A helical minibinder against ribosomal RNA small subunit methyltransferase D

The starting design, a 63-residue minibinder, sat with its first and third helices against bacterial ribosomal RNA small subunit methyltransferase D. All structures and binding outcomes here were computed, not measured.

Target sequence: MIITAGIYKGRKITAPDENITRPTLSKVRMGVFNTLYSILGDFEGKYFLDVFGGSGVMGLEALSRGFKGVTVFEKNRKAAEIIRKNYNQLGLKPDLKIGDSSKLITRLDKVYDVVYIDPPYMSNLYESILKNVTGGIIVVEGIKDIGFEGLELIKTKNYGDKSINYLKNISFFNDL

Starting binder: QKMTREEAEAALAEVKKRQRVLNGDEEDESSAVVAAMSEKGKSSAHLILRAAKIKLLRLLRDQ

Backbone model:
Amino acid sequence: MIITAGIYKGRKITAPDENITRPTLSKVRMGVFNTLYSILGDFEGKYFLDVFGGSGVMGLEALSRGFKGVTVFEKNRKAAEIIRKNYNQLGLKPDLKIGDSSKLITRLDKVYDVVYIDPPYMSNLYESILKNVTGGIIVVEGIKDIGFEGLELIKTKNYGDKSINYLKNISFFNDL
Amino acid sequence: QKMTREEAEAALAEVKKRQRVLNGDEEDESSAVVAAMSEKGKSSAHLILRAAKIKLLRLLRDQ
């Protein structure tokens, strides 16, 4: 798979093993970052969290497009090795946390402007992540109308059978 | 606000601990109270902790 835009545009990364991780299509990646740009205006100085890292492609797309920093959570050790390899091939060292994302999310020492959540296949992890999330714009694959207190659904984009939902964390934008 | 960095770090550690207890990832003397909470009560507690955490993390982020 290939990074779609930014300073790493056209750089190849290792394709995920389909038995380990589900690949994110290039049009979905481009659509997500185009929508984020429309919401945020620019990415300079902003932090991105990839809650279910997989190949690490979403974090790399964020860095390529000018996010200041990226943190990646990944539970699977083989997927974590792929993430390290993909970052190293670009001369980068990932901020990678290996473990259960529902526990890691409570341990963060940084506020993130964007939190990307694409959990494993048909999982019930959405609530456990969303109830603890401290990011500004929460990007969630697969669930519509989750009705979380303090999170406002502002946009949904569909790509075939995949839905991408954009939630605004009210506490992030209406602090004080 | 006149909160020191040390005070903010201590408050953040306390918020994180309360999140772990509320989530069932850690137990302390308040775990029985958490177990008795309604779903609405738990949702409100999560919201309060998230808001507090965001405020504290912003105070500390210019490190």

On the binder's first helix, Lys16 formed a salt bridge with target Asp109, Gln19 lay against target Thr106, and Asn23 hydrogen-bonded to target Asn132. On its third helix, Arg50 bonded to the backbone of target Lys131 and Glu149, Ile54 and Leu57 rested near target Thr134 and Val111 respectively, and Arg58 reached target Phe172. Each round made substitutions in the best binder so far, called the baseline.

In round 1, Lys53Ala/Ile54Thr produced tighter predicted binding. Ala53 gave up the lysine's hydrogen bonds to the backbone of target Ile105 and Thr106. Thr54 still nestled against target Thr134, Ser171 and Phe172, and added a hydrogen bond to Asn169. Threonine branches like isoleucine but carries a hydroxyl, which plausibly suited this partly polar patch. The pair, never tested apart, became the baseline.

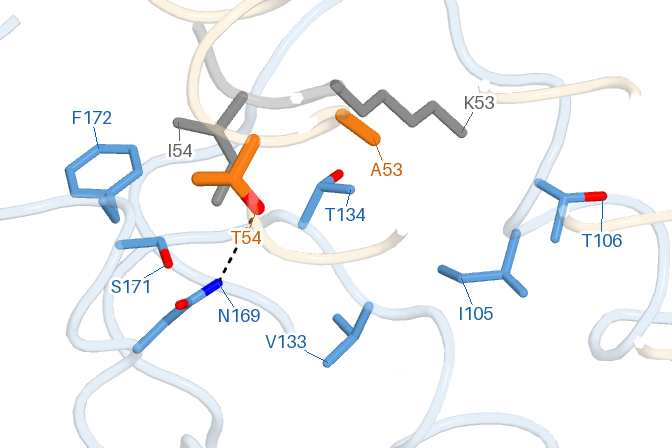
Ile54Thr and Lys53Ala near target Thr106, Thr134 and Asn169, with old side chains gray, new ones orange and target residues blue. The close-ups each come from a single predicted structure, whose polar contacts are dashed; a bond that most other predictions lack is treated as absent in the text.

In round 2, the predicted affinity of Asp25Lys/Lys55Leu/Arg58Leu/Arg61Phe came out far behind the baseline, with no reliable pose. In the baseline, Arg58 bonded to the backbone of target Ser171, Phe172 and Asn174, and Arg61 paired with target Asp113. Hydrophobic side chains could do neither job, and Lys25 would have put a positive charge beside target Lys103.

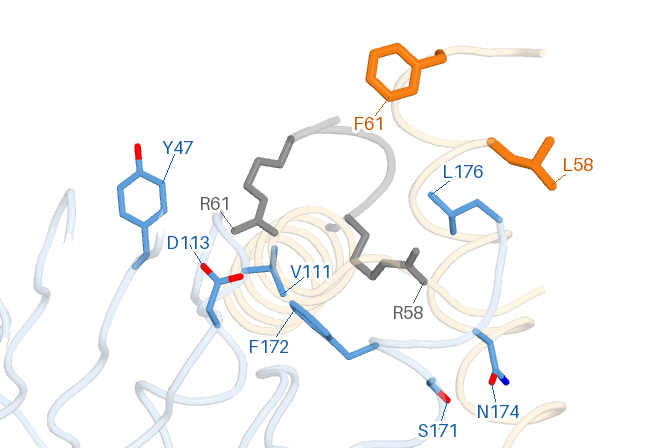
Arg58Leu and Arg61Phe, overlaid on the baseline pose, near target Asp113, Phe172 and Asn174.

In silico, the affinity of round 3's Arg50Tyr/Arg58Leu declined. Tyr50 traded the arginine's bonds to the backbone of target Leu130 and Glu149 for bonds to Val133 and Asn169. Leu58 still touched target Val111 and Phe172 but made no hydrogen bonds. Binder Lys55 picked up backbone bonds to target Ser171 and Asn174, apparently without making up the loss.

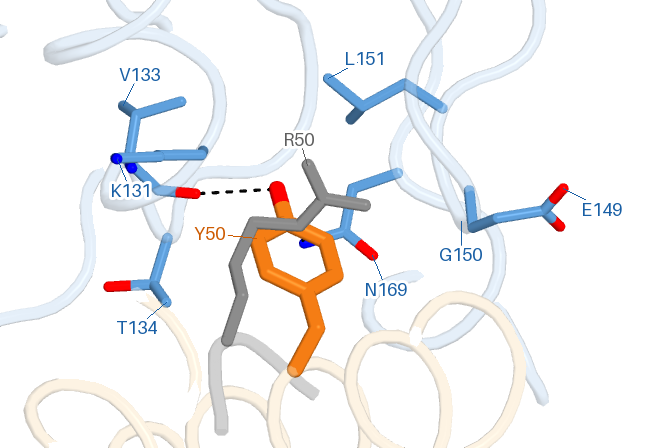
Arg50Tyr near target Val133, Glu149 and Asn169.

Round 4, His46Glu/Thr54Leu, produced much weaker predicted binding and no dependable placement. His46 had leaned on target Lys131, where a glutamate might have seemed welcome. Leu54 could not bond to target Asn169, but neither had the original isoleucine, so any problem there was more likely one of shape.

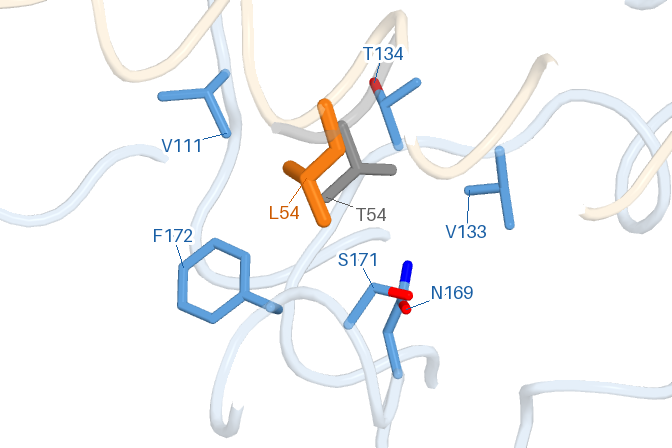
Thr54Leu near target Thr134, Asn169 and Phe172.

The modelled affinity of Leu57Trp/Arg58Phe, in round 5, came out far behind. Leu57 had fitted among target Asp109, Lys110, Val111 and Thr134. The binder now shifted, with Trp57 keeping Val111 but reaching Tyr112, Gly135 and Gly136, while Phe58 lost the arginine's backbone bonds and met only Ser171. The rings may have been too bulky for the original seating.

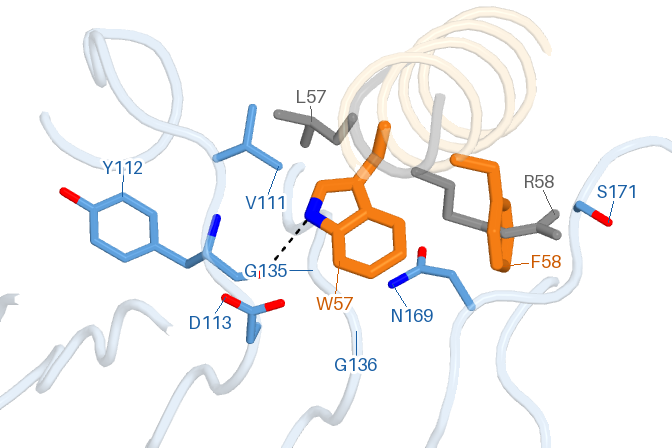
Leu57Trp and Arg58Phe near target Val111, Tyr112 and Ser171, with the old binder laid onto the new pose.

In round 6, computed affinity improved with Ala8Leu/Lys16Gln/Leu47Arg/Ala51Asp. Gln16 kept the lysine's bond to the backbone of target Leu108 and settled against Thr106 and Arg107, where binder Arg20 also gained contact. Arg47 turned a simple contact with target Glu149 into a salt bridge, and Asp51 hydrogen-bonded to target Ser171, which alanine had only grazed. Leu8 made no lasting contact. Better polar matching probably helped, and all four were carried forward.

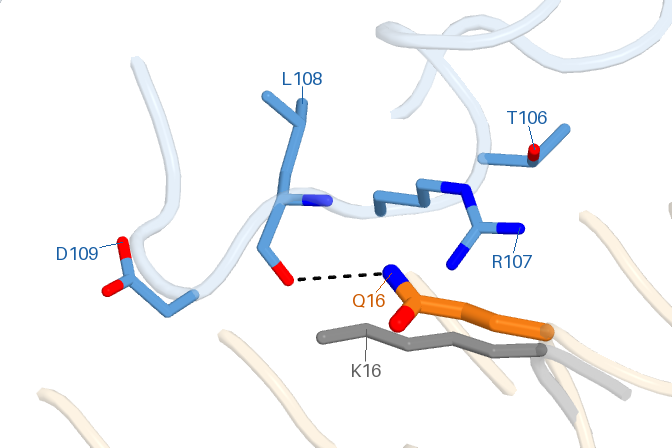
Lys16Gln near target Thr106, Arg107 and Leu108.

What Asp51Met/Leu57Val produced in round 7 was much weaker predicted binding. Met51 lost the hydrogen bond to target Ser171. Val57 retained only target Val111 from the leucine's contacts, suggesting that it was too short to span the site.

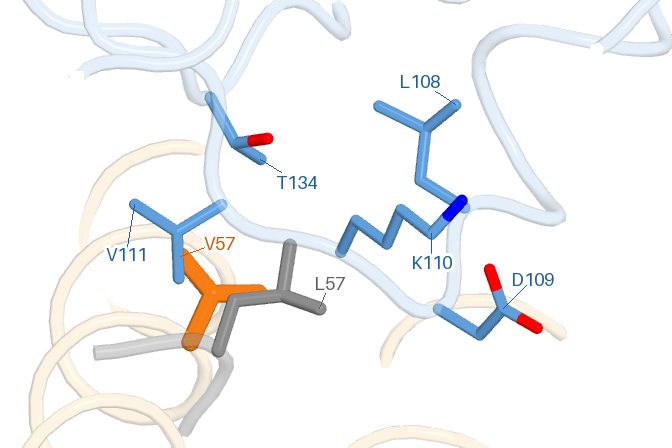
Leu57Val near target Asp109, Val111 and Thr134.

In round 8, the predicted affinity of Arg47Pro/Arg50Glu/Asp51Thr/Arg58Lys fell far short of the baseline, and no trustworthy pose emerged. Both Arg47 and Arg50 had engaged target Glu149. Proline removed the salt bridge and risked distorting the helix, while Glu50 would have faced a like charge and could not donate hydrogen bonds to the backbone. The milder changes at 51 and 58 could not be judged separately.

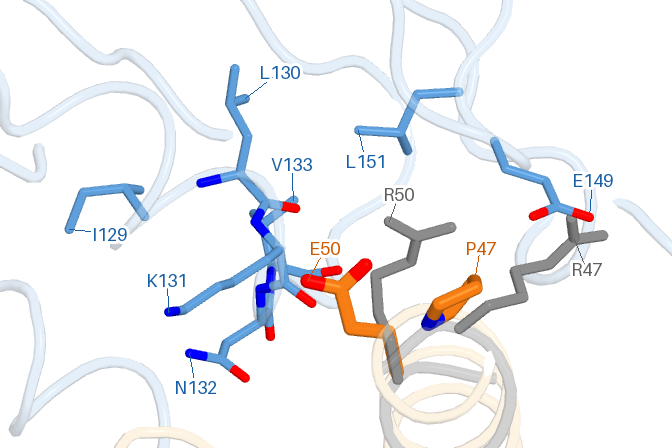
Arg50Glu and Arg47Pro, overlaid on the baseline pose, near target Leu130, Asn132 and Glu149.

In silico, round 9's Arg47Val/Arg50Leu/Leu57Val/Arg61Gln lost a great deal of affinity. Val47 and Gln61 stayed in touch with the target but lost their salt bridges to Glu149 and Asp113, respectively. Leu50 lay against target Asn132, Val133 and Thr134 without any backbone bond, and Val57 again reached only Val111. Merely touching the surface seemed a poor replacement for polar pairing.

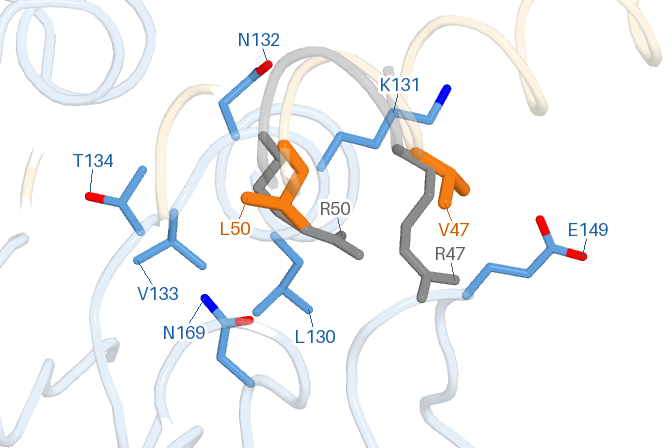
Arg50Leu and Arg47Val near target Asn132, Val133 and Glu149.

Round 10, Lys55Ile/Asp62Gln, yielded tighter predicted binding. Neither old residue had held a steady contact in the baseline, and the new ones only brushed the target, Ile55 at Ser171 and Leu176 and Gln62 at Leu176. Those contacts hardly explained the gain, though binder Thr54 now bonded to the backbone of target Thr134 and regained a bond to Asn169 that had lapsed in round 6. This variant became the baseline.

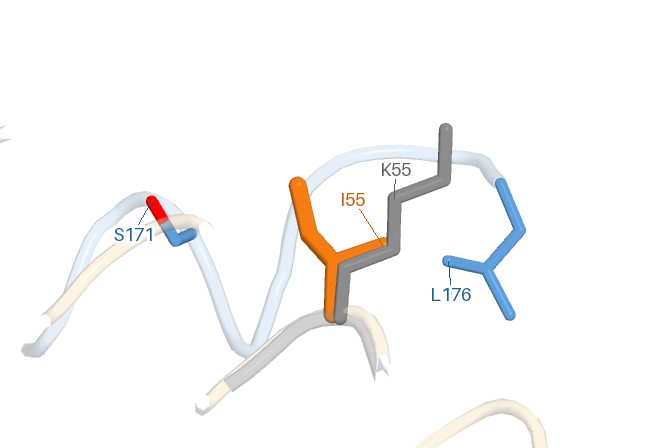
Lys55Ile near target Ser171 and Leu176.

The computed affinity of Asp25Glu/Arg50Tyr, in round 11, came out far behind, without a credible pose. Asp25 had rested on target Lys103, and glutamate kept its charge. Losing Arg50's bonds to the backbone of target Leu130 and Glu149 seemed the likelier cause, although a Tyr50 variant had still docked in round 3.

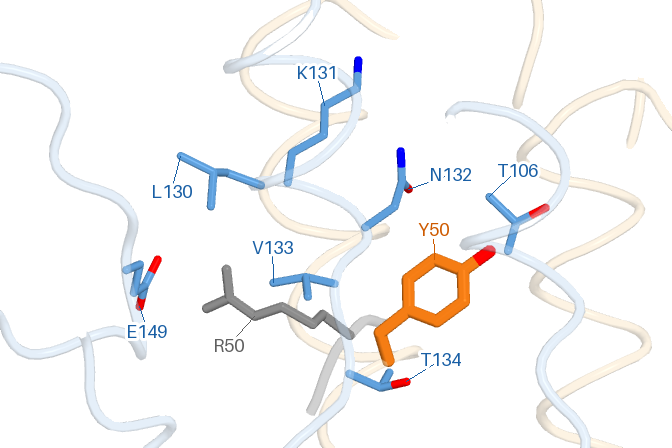
Arg50Tyr near target Leu130, Val133 and Glu149.

In round 12, modelled affinity dropped steeply with Arg50Met/Gln62Tyr, and the binder could not be placed reliably. Gln62 had only skimmed target Leu176, so suspicion fell on position 50. Methionine is long and flexible like arginine, but lacks the guanidinium group that bonded to the target backbone.

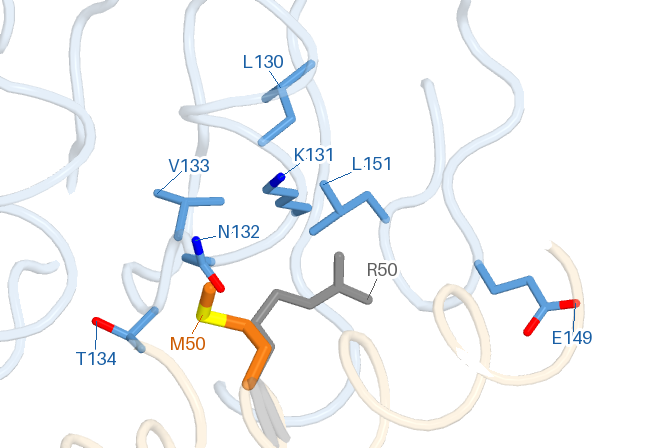
Arg50Met, overlaid on the baseline pose, near target Leu130, Glu149 and Leu151.

Round 13's Leu12Asn/Gln19His/Glu26Phe/Arg47Tyr produced far weaker predicted binding, leaving the pose uncertain. Gln19 had lain against target Thr106 and Arg47 against target Glu149, while Leu12 and Glu26 were marginal to the interface. The old contacts pointed to no clear culprit.

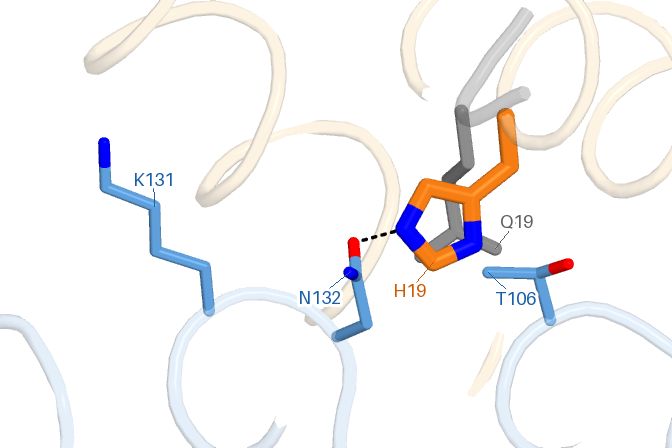
Gln19His near target Thr106, Lys131 and Asn132.

In round 14, the predicted affinity of Arg20Lys/Leu57Val trailed the baseline by a wide margin. Lys20 kept the charge but lost the arginine's bond to the backbone of target Thr106 and its packing against Arg107. Val57 once more held only target Val111, and binder Thr54 lost its bond to target Thr134. Even conservative substitutions could evidently be costly together.

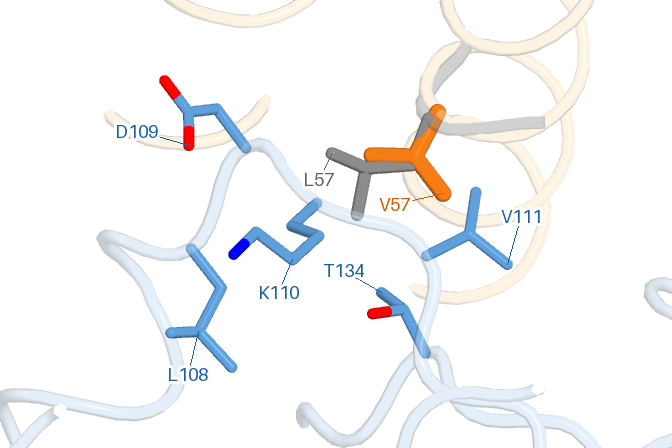
Leu57Val near target Lys110, Val111 and Thr134.

In silico, affinity declined sharply in round 15 with Leu12Ile/Arg47Lys/Ala53Ser/Leu57Asn. Lys47 preserved the contact with target Glu149, and positions 12 and 53 contributed little before or after. Asn57, like valine, touched only target Val111, and binder Thr54 came away from target Thr134. Position 57 appeared to need both leucine's reach and its nonpolar tip.

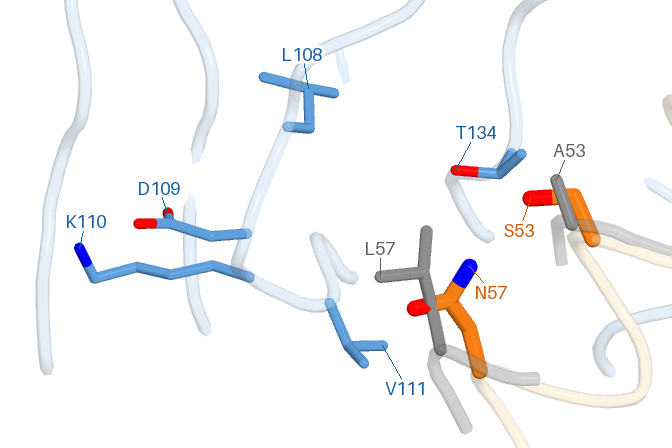
Leu57Asn and Ala53Ser near target Asp109, Val111 and Thr134.

What Arg20Gln/Arg50Glu/Arg58Tyr/Leu59Ala gave in round 16 was much weaker predicted binding, with no convincing pose. All three arginines had bonded to the target backbone, and Leu59 had covered target Leu176. Removing so many anchors at once probably left too little to orient the helices.

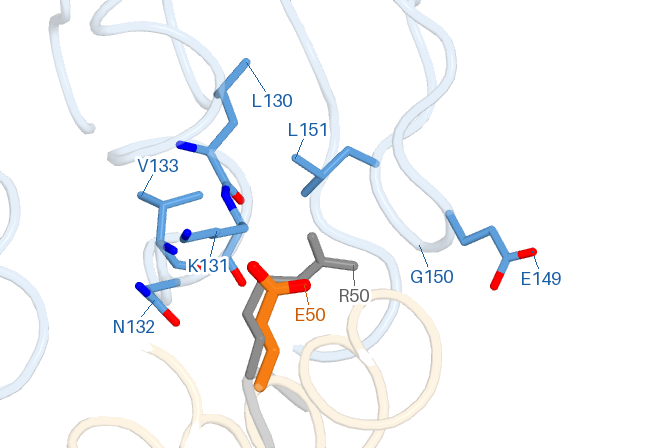
Arg50Glu, overlaid on the baseline pose, near target Leu130, Glu149 and Leu151.

The modelled affinity of Gln16Glu/Arg50Leu/Leu57Ala/Arg58Glu, in round 17, came out far behind, again without a reliable pose. Glu16, Leu50 and Glu58 all lacked side-chain donors for the target backbone that their predecessors had engaged, and Ala57 offered little to the surface around target Val111. Any of these could have contributed.

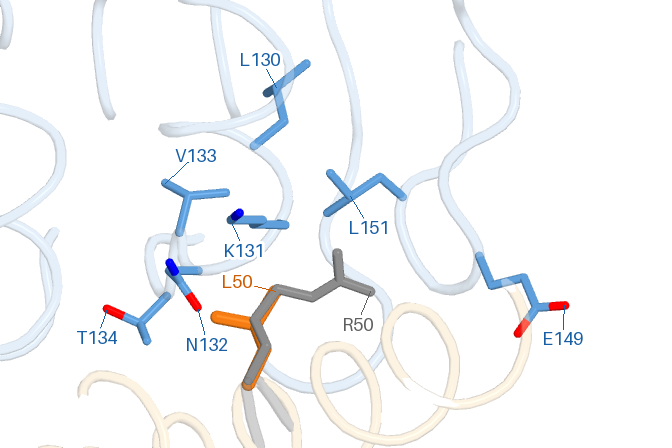
Arg50Leu, overlaid on the baseline pose, near target Leu130, Val133 and Glu149.

In round 18, the computed affinity of Ser43Gln/Arg47Tyr/Asp51Ala/Thr54Ile was on par with the baseline, which was retained. Position 43 stayed clear of the target, and Tyr47 lay across target Glu149 and Gly150. Ala51 and Ile54 gave up their hydrogen bonds, though Ile54 still fitted against target Thr134, Ser171 and Phe172. Those bonds were therefore dispensable in this combination, and Tyr47 alone was unlikely to explain round 13.

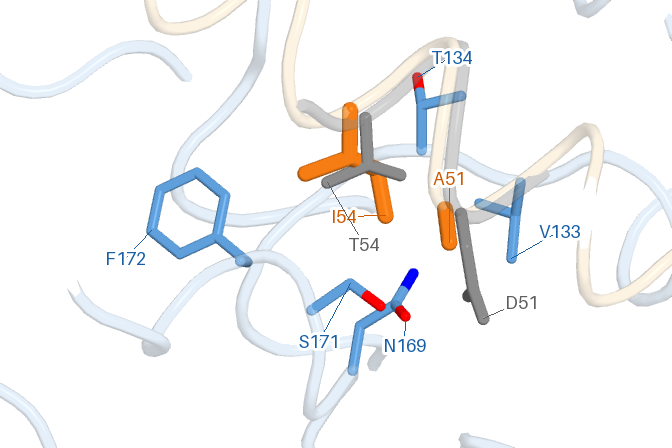
Thr54Ile and Asp51Ala near target Thr134, Asn169 and Ser171.

The best design overall was that of round 10, carrying Ala8Leu/Lys16Gln/Leu47Arg/Ala51Asp/Lys53Ala/Ile54Thr/Lys55Ile/Asp62Gln. It had a confidently modelled interface and was predicted to bind far better than the start.

Final binder: QKMTREELEAALAEVQKRQRVLNGDEEDESSAVVAAMSEKGKSSAHRILRDAATILLRLLRQQ

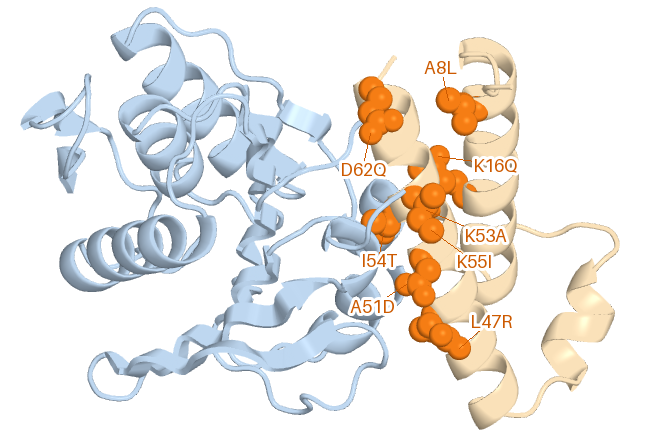
The whole final complex, with the target pale blue, the binder pale orange and side chains that differ from the start as orange spheres.

The predictions favored a binder that offered hydrogen-bond donors to the target's exposed backbone around a small, closely fitted nonpolar contact. On the third helix, that meant Arg50 toward target Leu130 and Glu149, Arg58 toward target Ser171, Phe172 and Asn174, and Leu57 against target Val111 and Thr134. Every variant that replaced one of these fared worse, although none was changed alone. In support, binder Arg61 paired with target Asp113, and Gln16 and Arg20 held the target backbone at Leu108 and Thr106.

There was more latitude at binder position 54, where the beta-branched threonine and isoleucine both served, and at 47 and 51, where tyrosine and alanine were tolerated together. The predictions argued against smaller, polar or much bulkier residues at 57, and against hydrophobic, aromatic or acidic replacements for the anchoring arginines at 50 and 58.